Editing a minibinder against a SET domain methyltransferase

The target was a SET domain-containing protein-lysine N-methyltransferase from Myxococcota.

Target sequence: MTGAARKREYLPASWLDPRLEVRPSPIDGHGIFATAPIEKGKTIIIWGGQVFTREDIAAGRALRRSYTAISEDLFLGNVAGQEHTADDYINHACDPAVWMLDEVTLATRRRLAVGDEVTIDYAMYLDADWEPEACRCGSRLCRGSITSEDWQKPELFERYGYHFSPFLNERIRKLRA

Starting binder: VTIPPMSDEDRARARRVFAADPNPPNGEFGAAYDEYGSNPPRLTPSEIVDLFAAFLKRREAAQ

Backbone model:
């Protein structure tokens, strides 16, 4: 249709494929699980919420552990004081079930069976504000840790290509140029 | 694959419908997304809003 530029707009809340359910997870706390088979390459989560600046984050306006970086300077998530939505429970795994197609779109990297946990590698979207954590995902590919600098690791680019958040893809392009 | 551009009013309406259901209507949004087609190509966030707005407008016109 037209080629006219428009402001980027996001869904006011996240969408999850109806075959997903939050349950207790052996990885940590709660996680998201498939309740029916899901084919490879299927979009199953689209993040939504409110856009926050770094100043908003520093002021505590975003719900802790709900927001993700969507660009170098902006974040998307739930407002402080809200209850967590189902998408907030996605756990990290070093051999993840999904990867990113853009800054809000998560698609399966492989077929999921009933009962499989929907996991993502947090390296695909973490920015510098993330405090390093030990990883207990149990994967044979486990790095032992989760850090905001993991996007730099060549083996992750080998596995994921440009299926990081777009702002990290740009950093990766510059790193590899 | 194209999604017609929606007016600011159409998009604002779509956002209000989506926000009024704090558990987004998987049936309505899912149906709109499925009518769009296969997973590739992928939609931008703005196109996702346009998709839902177009779906709602079409559904209203059919009533």
């Amino acid at each position: 249709m037209t080629g006219a530029a428009r402001k980027r707009e996001y869904l006011p809340a996240s969408w999850l494929d109806p075959r997903l359910e939050v349950r207790p997870s052996p990885i940590d706390g709660h996680g998201i699980f498939a309740t029916a088979p899901i084919e490879k390459g299927k979009t199953i989560i689209i993040w939504g919420g409110q856009v926050f600046t770094r100043e908003d984050i520093a002021a505590g306006r975003a719900l802790r552990r709900s927001y993700t970086a969507i660009s170098e300077d902006l974040f998307l998530g739930n407002v402080a004081g809200q209850e967590h939505t189902a998408d907030d429970y996605i756990n990290h795994a070093c051999d993840p079930a999904v990867w990113m197609l853009d800054e809000v779109t998560l698609a399966t990297r492989r077929r999921l069976a009933v009962g499989d946990e929907v996991t993502i590698d947090y390296a695909m979207y973490l920015d510098a504000d993330w405090e390093p954590e030990a990883c207990r995902c149990g994967s044979r590919l486990c790095r032992g840790s989760i850090t905001s600098e993991d996007w730099q690791k060549p083996e992750l680019f080998e596995r994921y290509g440009y299926h990081f958040s777009p702002f990290l893809n740009e950093r990766i392009r510059k790193l590899r140029a | 694959v194209t999604i017609p551009p929606m007016s600011d009013e159409d998009r604002a309406r779509a956002r209000r419908v989506f926000a009024a259901d704090p558990n987004p209507p998987n049936g309505e949004f899912g149906a709109a997304y499925d009518e769009y087609g296969s997973n590739p190509p992928r939609l931008t966030p703005s196109e996702i809003v346009d998709l839902f707005a177009a779906f709602l407008k079409r559904r209203e016109a059919a009533q």

All structures and outcomes described here were computed with a structural model, and although they are likely, no experiment has verified them.

The first step edited the starting binder, which served as the template, with F18Q, R42N and D50E, and predicted binding was reduced. F18, in the binder's first helix, had rested against the target's L11, P12 and A13. R42 had leaned on target L101, and D50 had formed a salt bridge with target R6. The variant could not be placed reliably on the target. Putting a polar amide against a nonpolar patch was a plausible cause, but the other edits could have contributed.

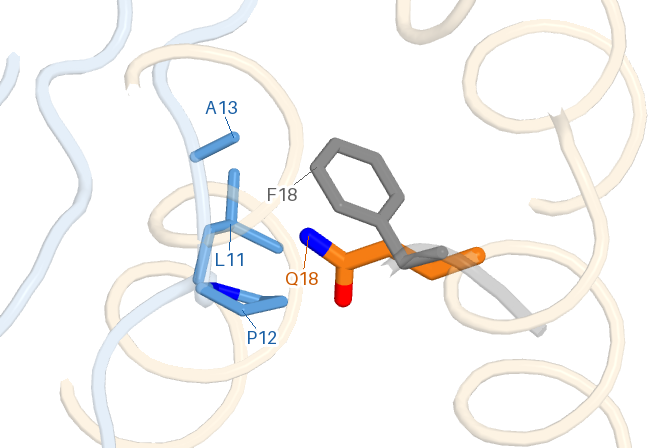
F18Q laid onto the earlier pose beside target L11, P12 and A13, with the old side chain in gray, the new one in orange and target residues in blue. In every panel, a dashed line is a polar contact in that particular model; the text follows the consensus of the predictions, so the two can differ.

F29P came next and was a poorer predicted binder. In the second helix, F29 had packed against the target's hydrophobic L11, W15 and I46, and with proline there the model found no convincing arrangement. Proline offers much less surface than phenylalanine and lacks a backbone amide hydrogen, so it may have cost both packing and helix stability.

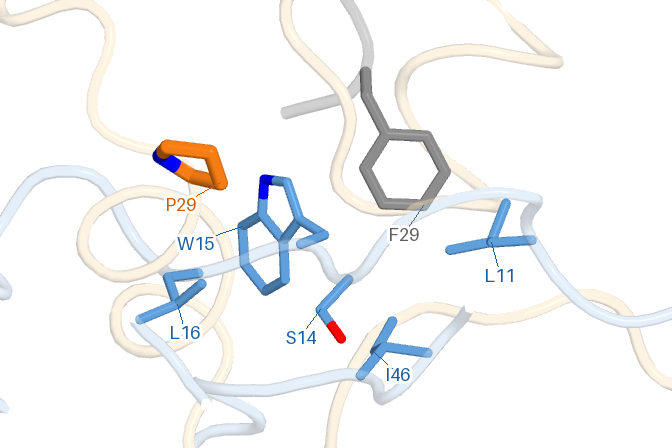
F29P laid onto the earlier pose, with target L11, W15 and I46 among the residues shown.

The third step, F18V alone, came out behind in the prediction. The packing on target L11, P12 and A13 gave way to an uncertain pose. Valine is hydrophobic but short, and it is less at home in a helix. Taken with F18Q, this suggested that the patch needed the reach and broad face of the ring.

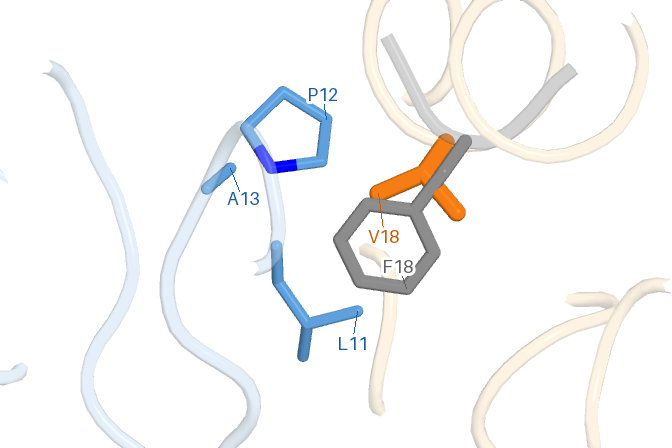
F18V beside target L11, P12 and A13.

With G30H and V49I together, predicted binding was improved. G30, in the second helix, had only grazed target W15, whereas histidine lay against both W15 and P18. In the fourth helix, V49 had touched target E9, and the larger isoleucine met L11 instead, a more natural partner for a hydrocarbon side chain. Binder M6, D8 and R11 also gained contacts with target R6, while F18 lost touch with A13 and S46 lost a hydrogen bond to the E9 backbone. Either edit could have supplied the benefit, and both went into the template.

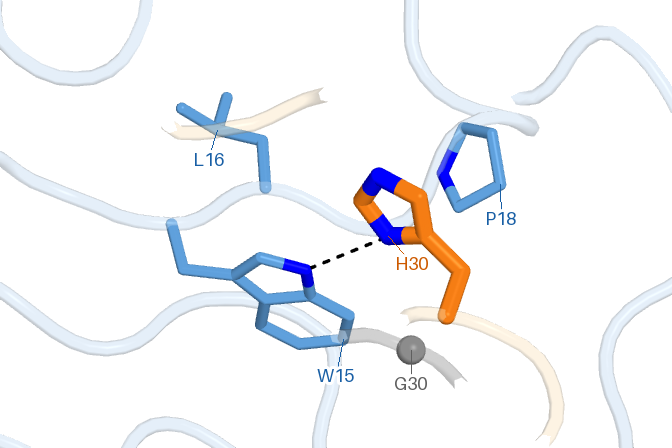
G30H beside target W15, L16 and P18.

The fifth step combined N23T, H30W and P45N, and the variant was predicted to bind more weakly. The binder's loop residue N23 had been at the fringe of target W15 and L16, H30 had covered W15 and P18, and P45 in the fourth helix had sat against Y10 and V104. No dependable pose emerged. Tryptophan may have been too bulky, or asparagine too polar for its neighbours, but the effects could not be separated.

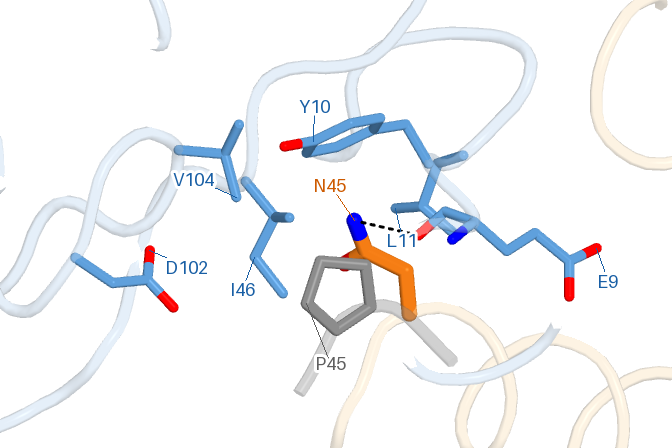
P45N among target residues including Y10, L11 and V104.

H30Y with I49L came out behind the template in the prediction. These edits changed the histidine on target W15 and P18 and the isoleucine on target L11, and left the binder's position in doubt. Both looked conservative, yet tyrosine is longer than histidine, and leucine branches at a different carbon from isoleucine. Shape may have mattered at either site.

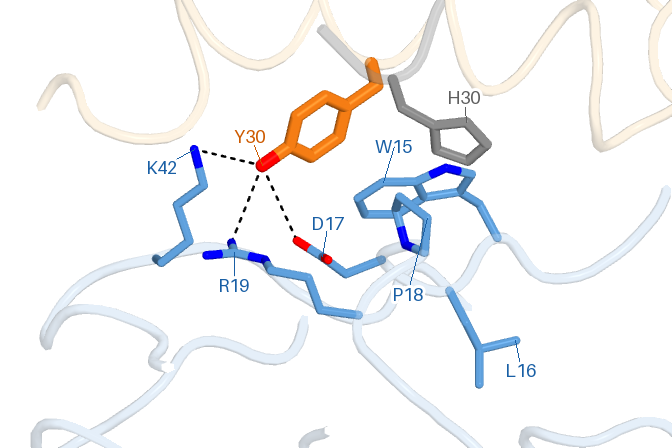
H30Y among target residues including W15, D17 and P18.

The seventh step, P22A, P41D and A54D, gave a better predicted binder. The loop residue P22 had only brushed target A13, S14 and W15, and none of the new side chains made a lasting contact, whether at 22, at 41 in the third helix or at 54 in the fourth. Elsewhere, binder F18 regained target A13, S46 recovered its hydrogen bond to the E9 backbone, and I49 reached Y10. Replacing prolines may have let the backbone settle differently, though the contacts did not single out a cause. All three edits were carried forward.

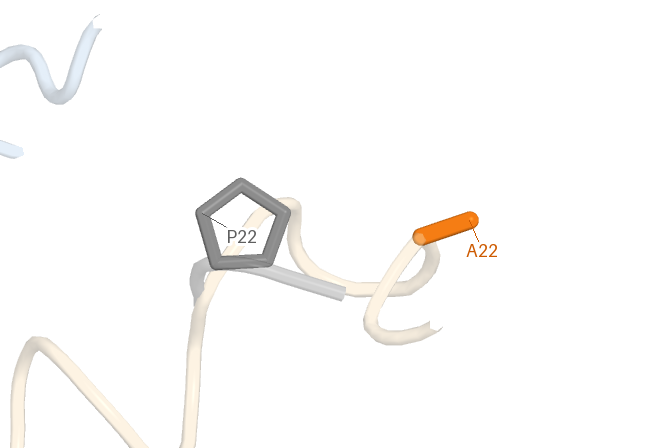
P22A, with the old binder laid onto the new pose and no target residue near enough to draw.

After the single edit R11L, predicted binding was sharply reduced. R11, in the binder's first helix, had formed a salt bridge with target E9, while also lying close to the like charge of target R6. Leucine removed both the attraction and the possible repulsion, and the model could no longer settle on a pose. The salt bridge was apparently worth much more than any relief, and these charged surroundings had little to offer leucine.

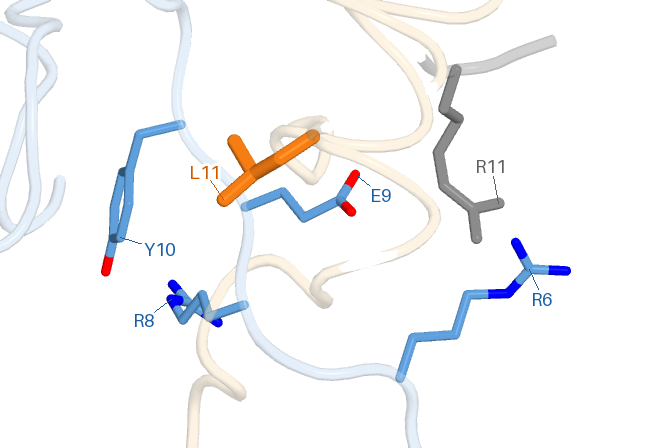
R11L laid onto the earlier pose beside target R6, R8, E9 and Y10.

The ninth step made M6E, A19K and S46A, and came out far behind in the prediction. Binder M6 had held no regular contact, A19 had fitted against target P12, and S46 had hydrogen bonded to the backbone of target E9 through both its side chain and its own backbone. The variant had no trustworthy placement. Alanine lacks serine's hydroxyl, and lysine brought length and charge to a small nonpolar contact, so there was more than one possible explanation.

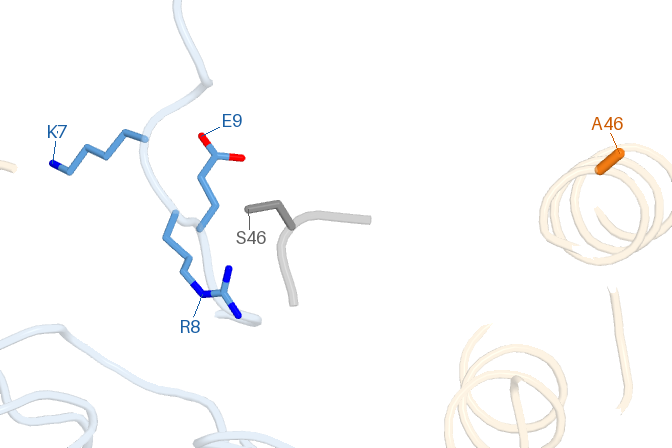
S46A laid onto the earlier pose beside target K7, R8 and E9.

P40F, in the third helix, was predicted to bind more tightly. The proline had made no sustained contact, but phenylalanine packed against target W15, and the binder shifted on the target. Binder R15 gained a salt bridge with target E9, D41 gained one with K42, and Y33 reached P18. In exchange, Y33 left target I46, P45 left V104, and S46 again lost its side-chain bond to the E9 backbone. The aromatic packing and new charge pairs probably outweighed those losses, and F40 joined the template.

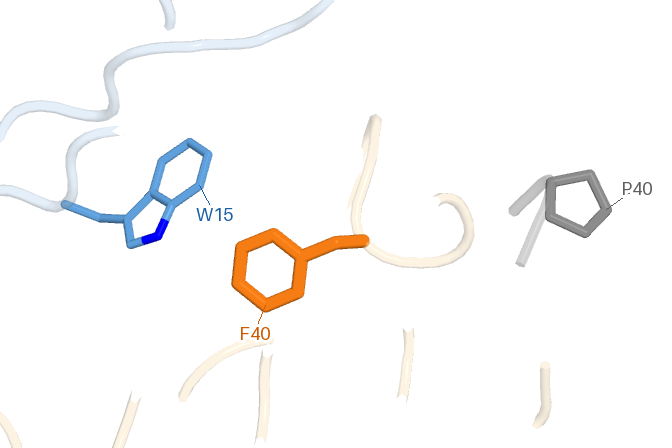
P40F beside target W15, with the old binder laid onto the new pose.

In the eleventh step, L43M gave a poorer predicted binder. Neither side chain at this loop position engaged the target consistently, and binder N23 even gained hydrogen bonds to target D87 and the backbone of A86. The contacts did not explain the decline.

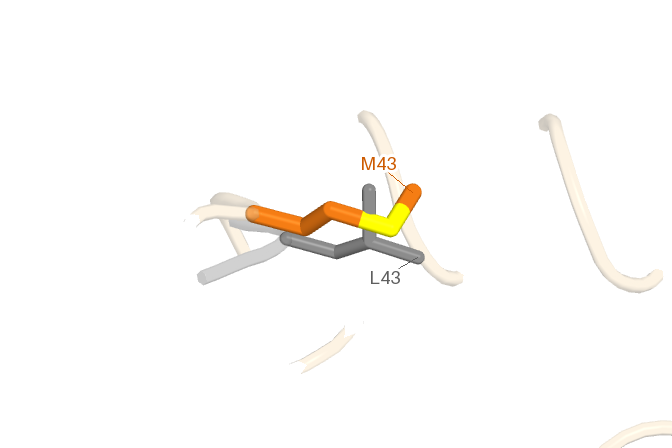
L43M, with no target residue near enough to draw.

D41Y followed, and the variant was predicted to bind much more weakly. The aspartate's salt bridge with target K42 was replaced by tyrosine packing on target L101, and binder Y33 lost its contact with P18. In the shifted pose, a negative charge facing K42 seemed far more useful than extra hydrophobic surface.

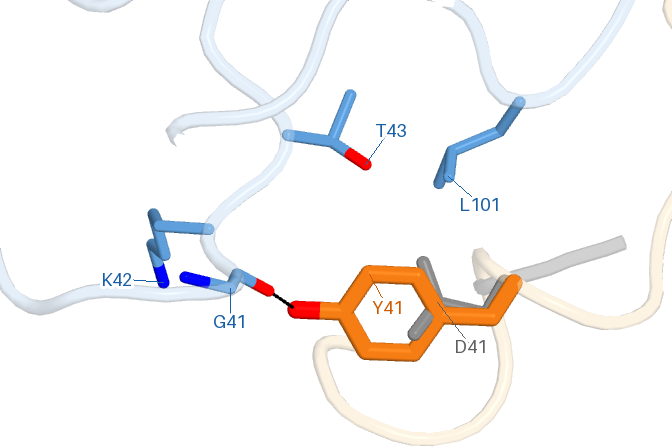
D41Y near target K42, T43 and L101, with the old binder laid onto the new pose.

The thirteenth step paired A19Y with D41F and was a much poorer predicted binder. Tyrosine at 19 still touched target P12, as alanine had. Phenylalanine at 41 lay against target T43 in place of the K42 salt bridge, and binder S46 stopped packing on E9. The result agreed with D41Y in pointing to the lost charge pair, although the larger residue at 19 may have added to the cost.

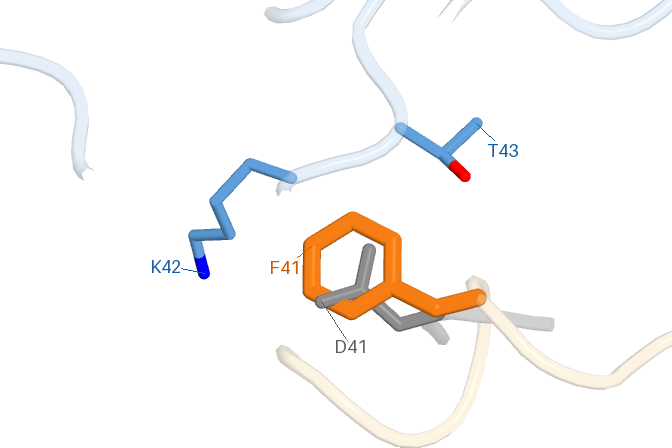
D41F beside target K42 and T43.

Y33F, D41R and I48A together left predicted binding greatly reduced. Y33, in the second helix, had packed on target W15 and P18 and hydrogen bonded to D17. D41 had paired with K42, and I48 in the fourth helix had rested on L11. The model gave no reliable complex. The edits removed a hydroxyl, put a positive charge by the target's lysine and shortened a hydrophobic side chain, any of which could have done harm.

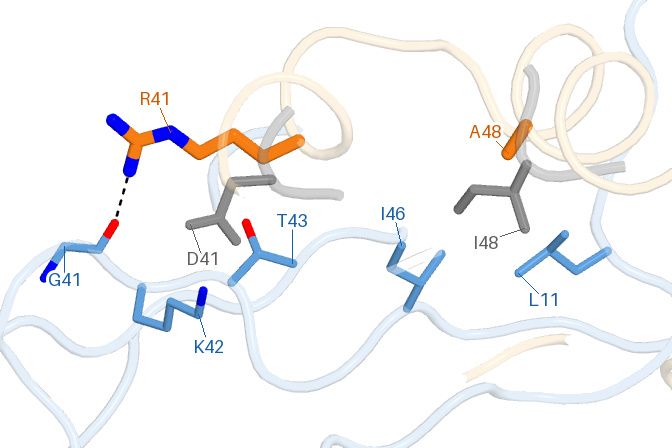
D41R and I48A with target L11, K42, T43 and I46 among the residues shown.

The fifteenth step was P24D, which came out far ahead in the prediction. Neither proline nor aspartate at this loop position kept contact with the target. The neighbouring binder residue N23, however, formed hydrogen bonds to the backbone of target S14 and L16. Proline restricts both its own backbone and that of the residue before it, so replacing it may have let N23 turn toward these partners. D24 was kept in the template.

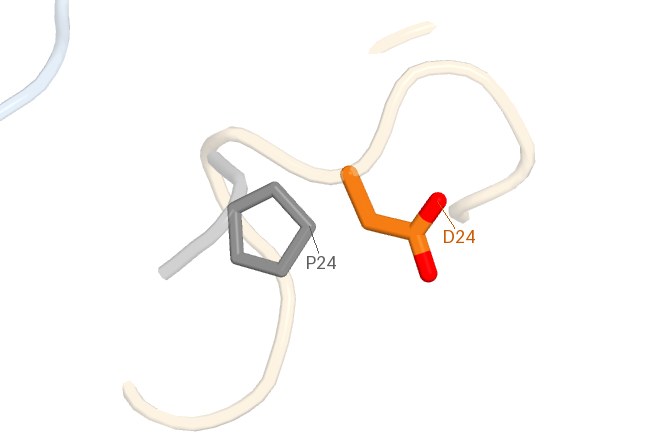
P24D, with the old binder laid onto the new pose and no target residue near enough to draw.

P45M was then predicted to bind more weakly. The proline had packed on target Y10 and L11, and methionine kept those contacts while extending to R8, I46 and V104, so the contacts alone did not account for the result. Proline's compact, rigid ring may have suited the start of the fourth helix better than a flexible chain, which would also fit the earlier variant containing P45N.

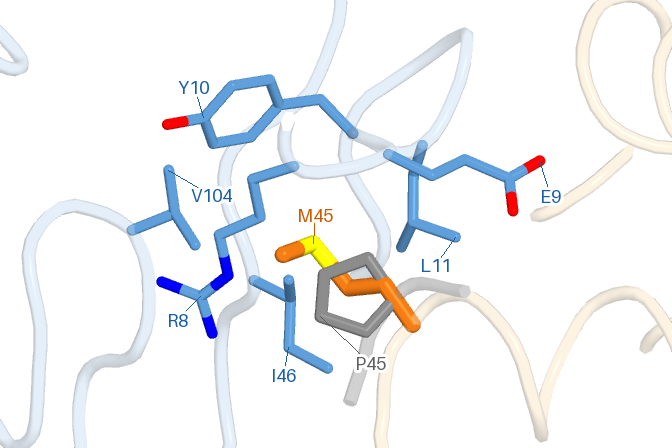
P45M among target R8, E9, Y10, L11, I46 and V104.

The best design overall was the template left by the fifteenth step, carrying P22A, P24D, G30H, P40F, P41D, V49I and A54D. It was a far better predicted binder than the starting design, and its interface was modelled with confidence.

Best design: VTIPPMSDEDRARARRVFAADANDPNGEFHAAYDEYGSNFDRLTPSEIIDLFADFLKRREAAQ

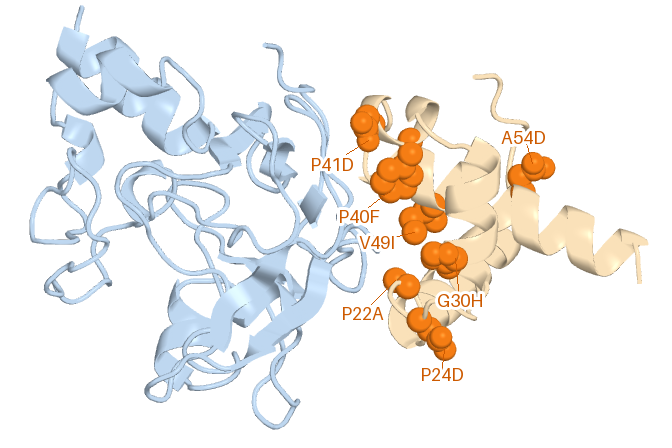
The whole final complex, with the target in pale blue, the binder in pale orange and the side chains that differ from the start as orange spheres.

Against this target, the predictions favored hydrophobic cover along the loop from Y10 to P18. They favored a large ring at binder position 18 for target L11, P12 and A13, and the aromatic F29, Y33 and F40 around target W15, with F40 also reaching target I46. Binder H30 and Y33 covered target P18, P45 fitted against Y10 and L11, I48 and I49 added packing on L11, and the small A19 met P12. Support for the exact residues at 19, 30, 33, 48 and 49 was less direct, since they were only changed alongside others.

Around that core, the predictions favored matched charges and hydrogen bonds: arginines at binder 11 and 15 and a serine at 46 for target E9, an aspartate at 41 for target K42, and N23 bonded to the backbone of target S14 and L16, helped by aspartate in place of proline at 24. They disfavored shrinking F18, putting proline at 29, trading the salt bridges at 11 or 41 for hydrophobic side chains, and placing methionine at 43 or 45, even where more contacts resulted.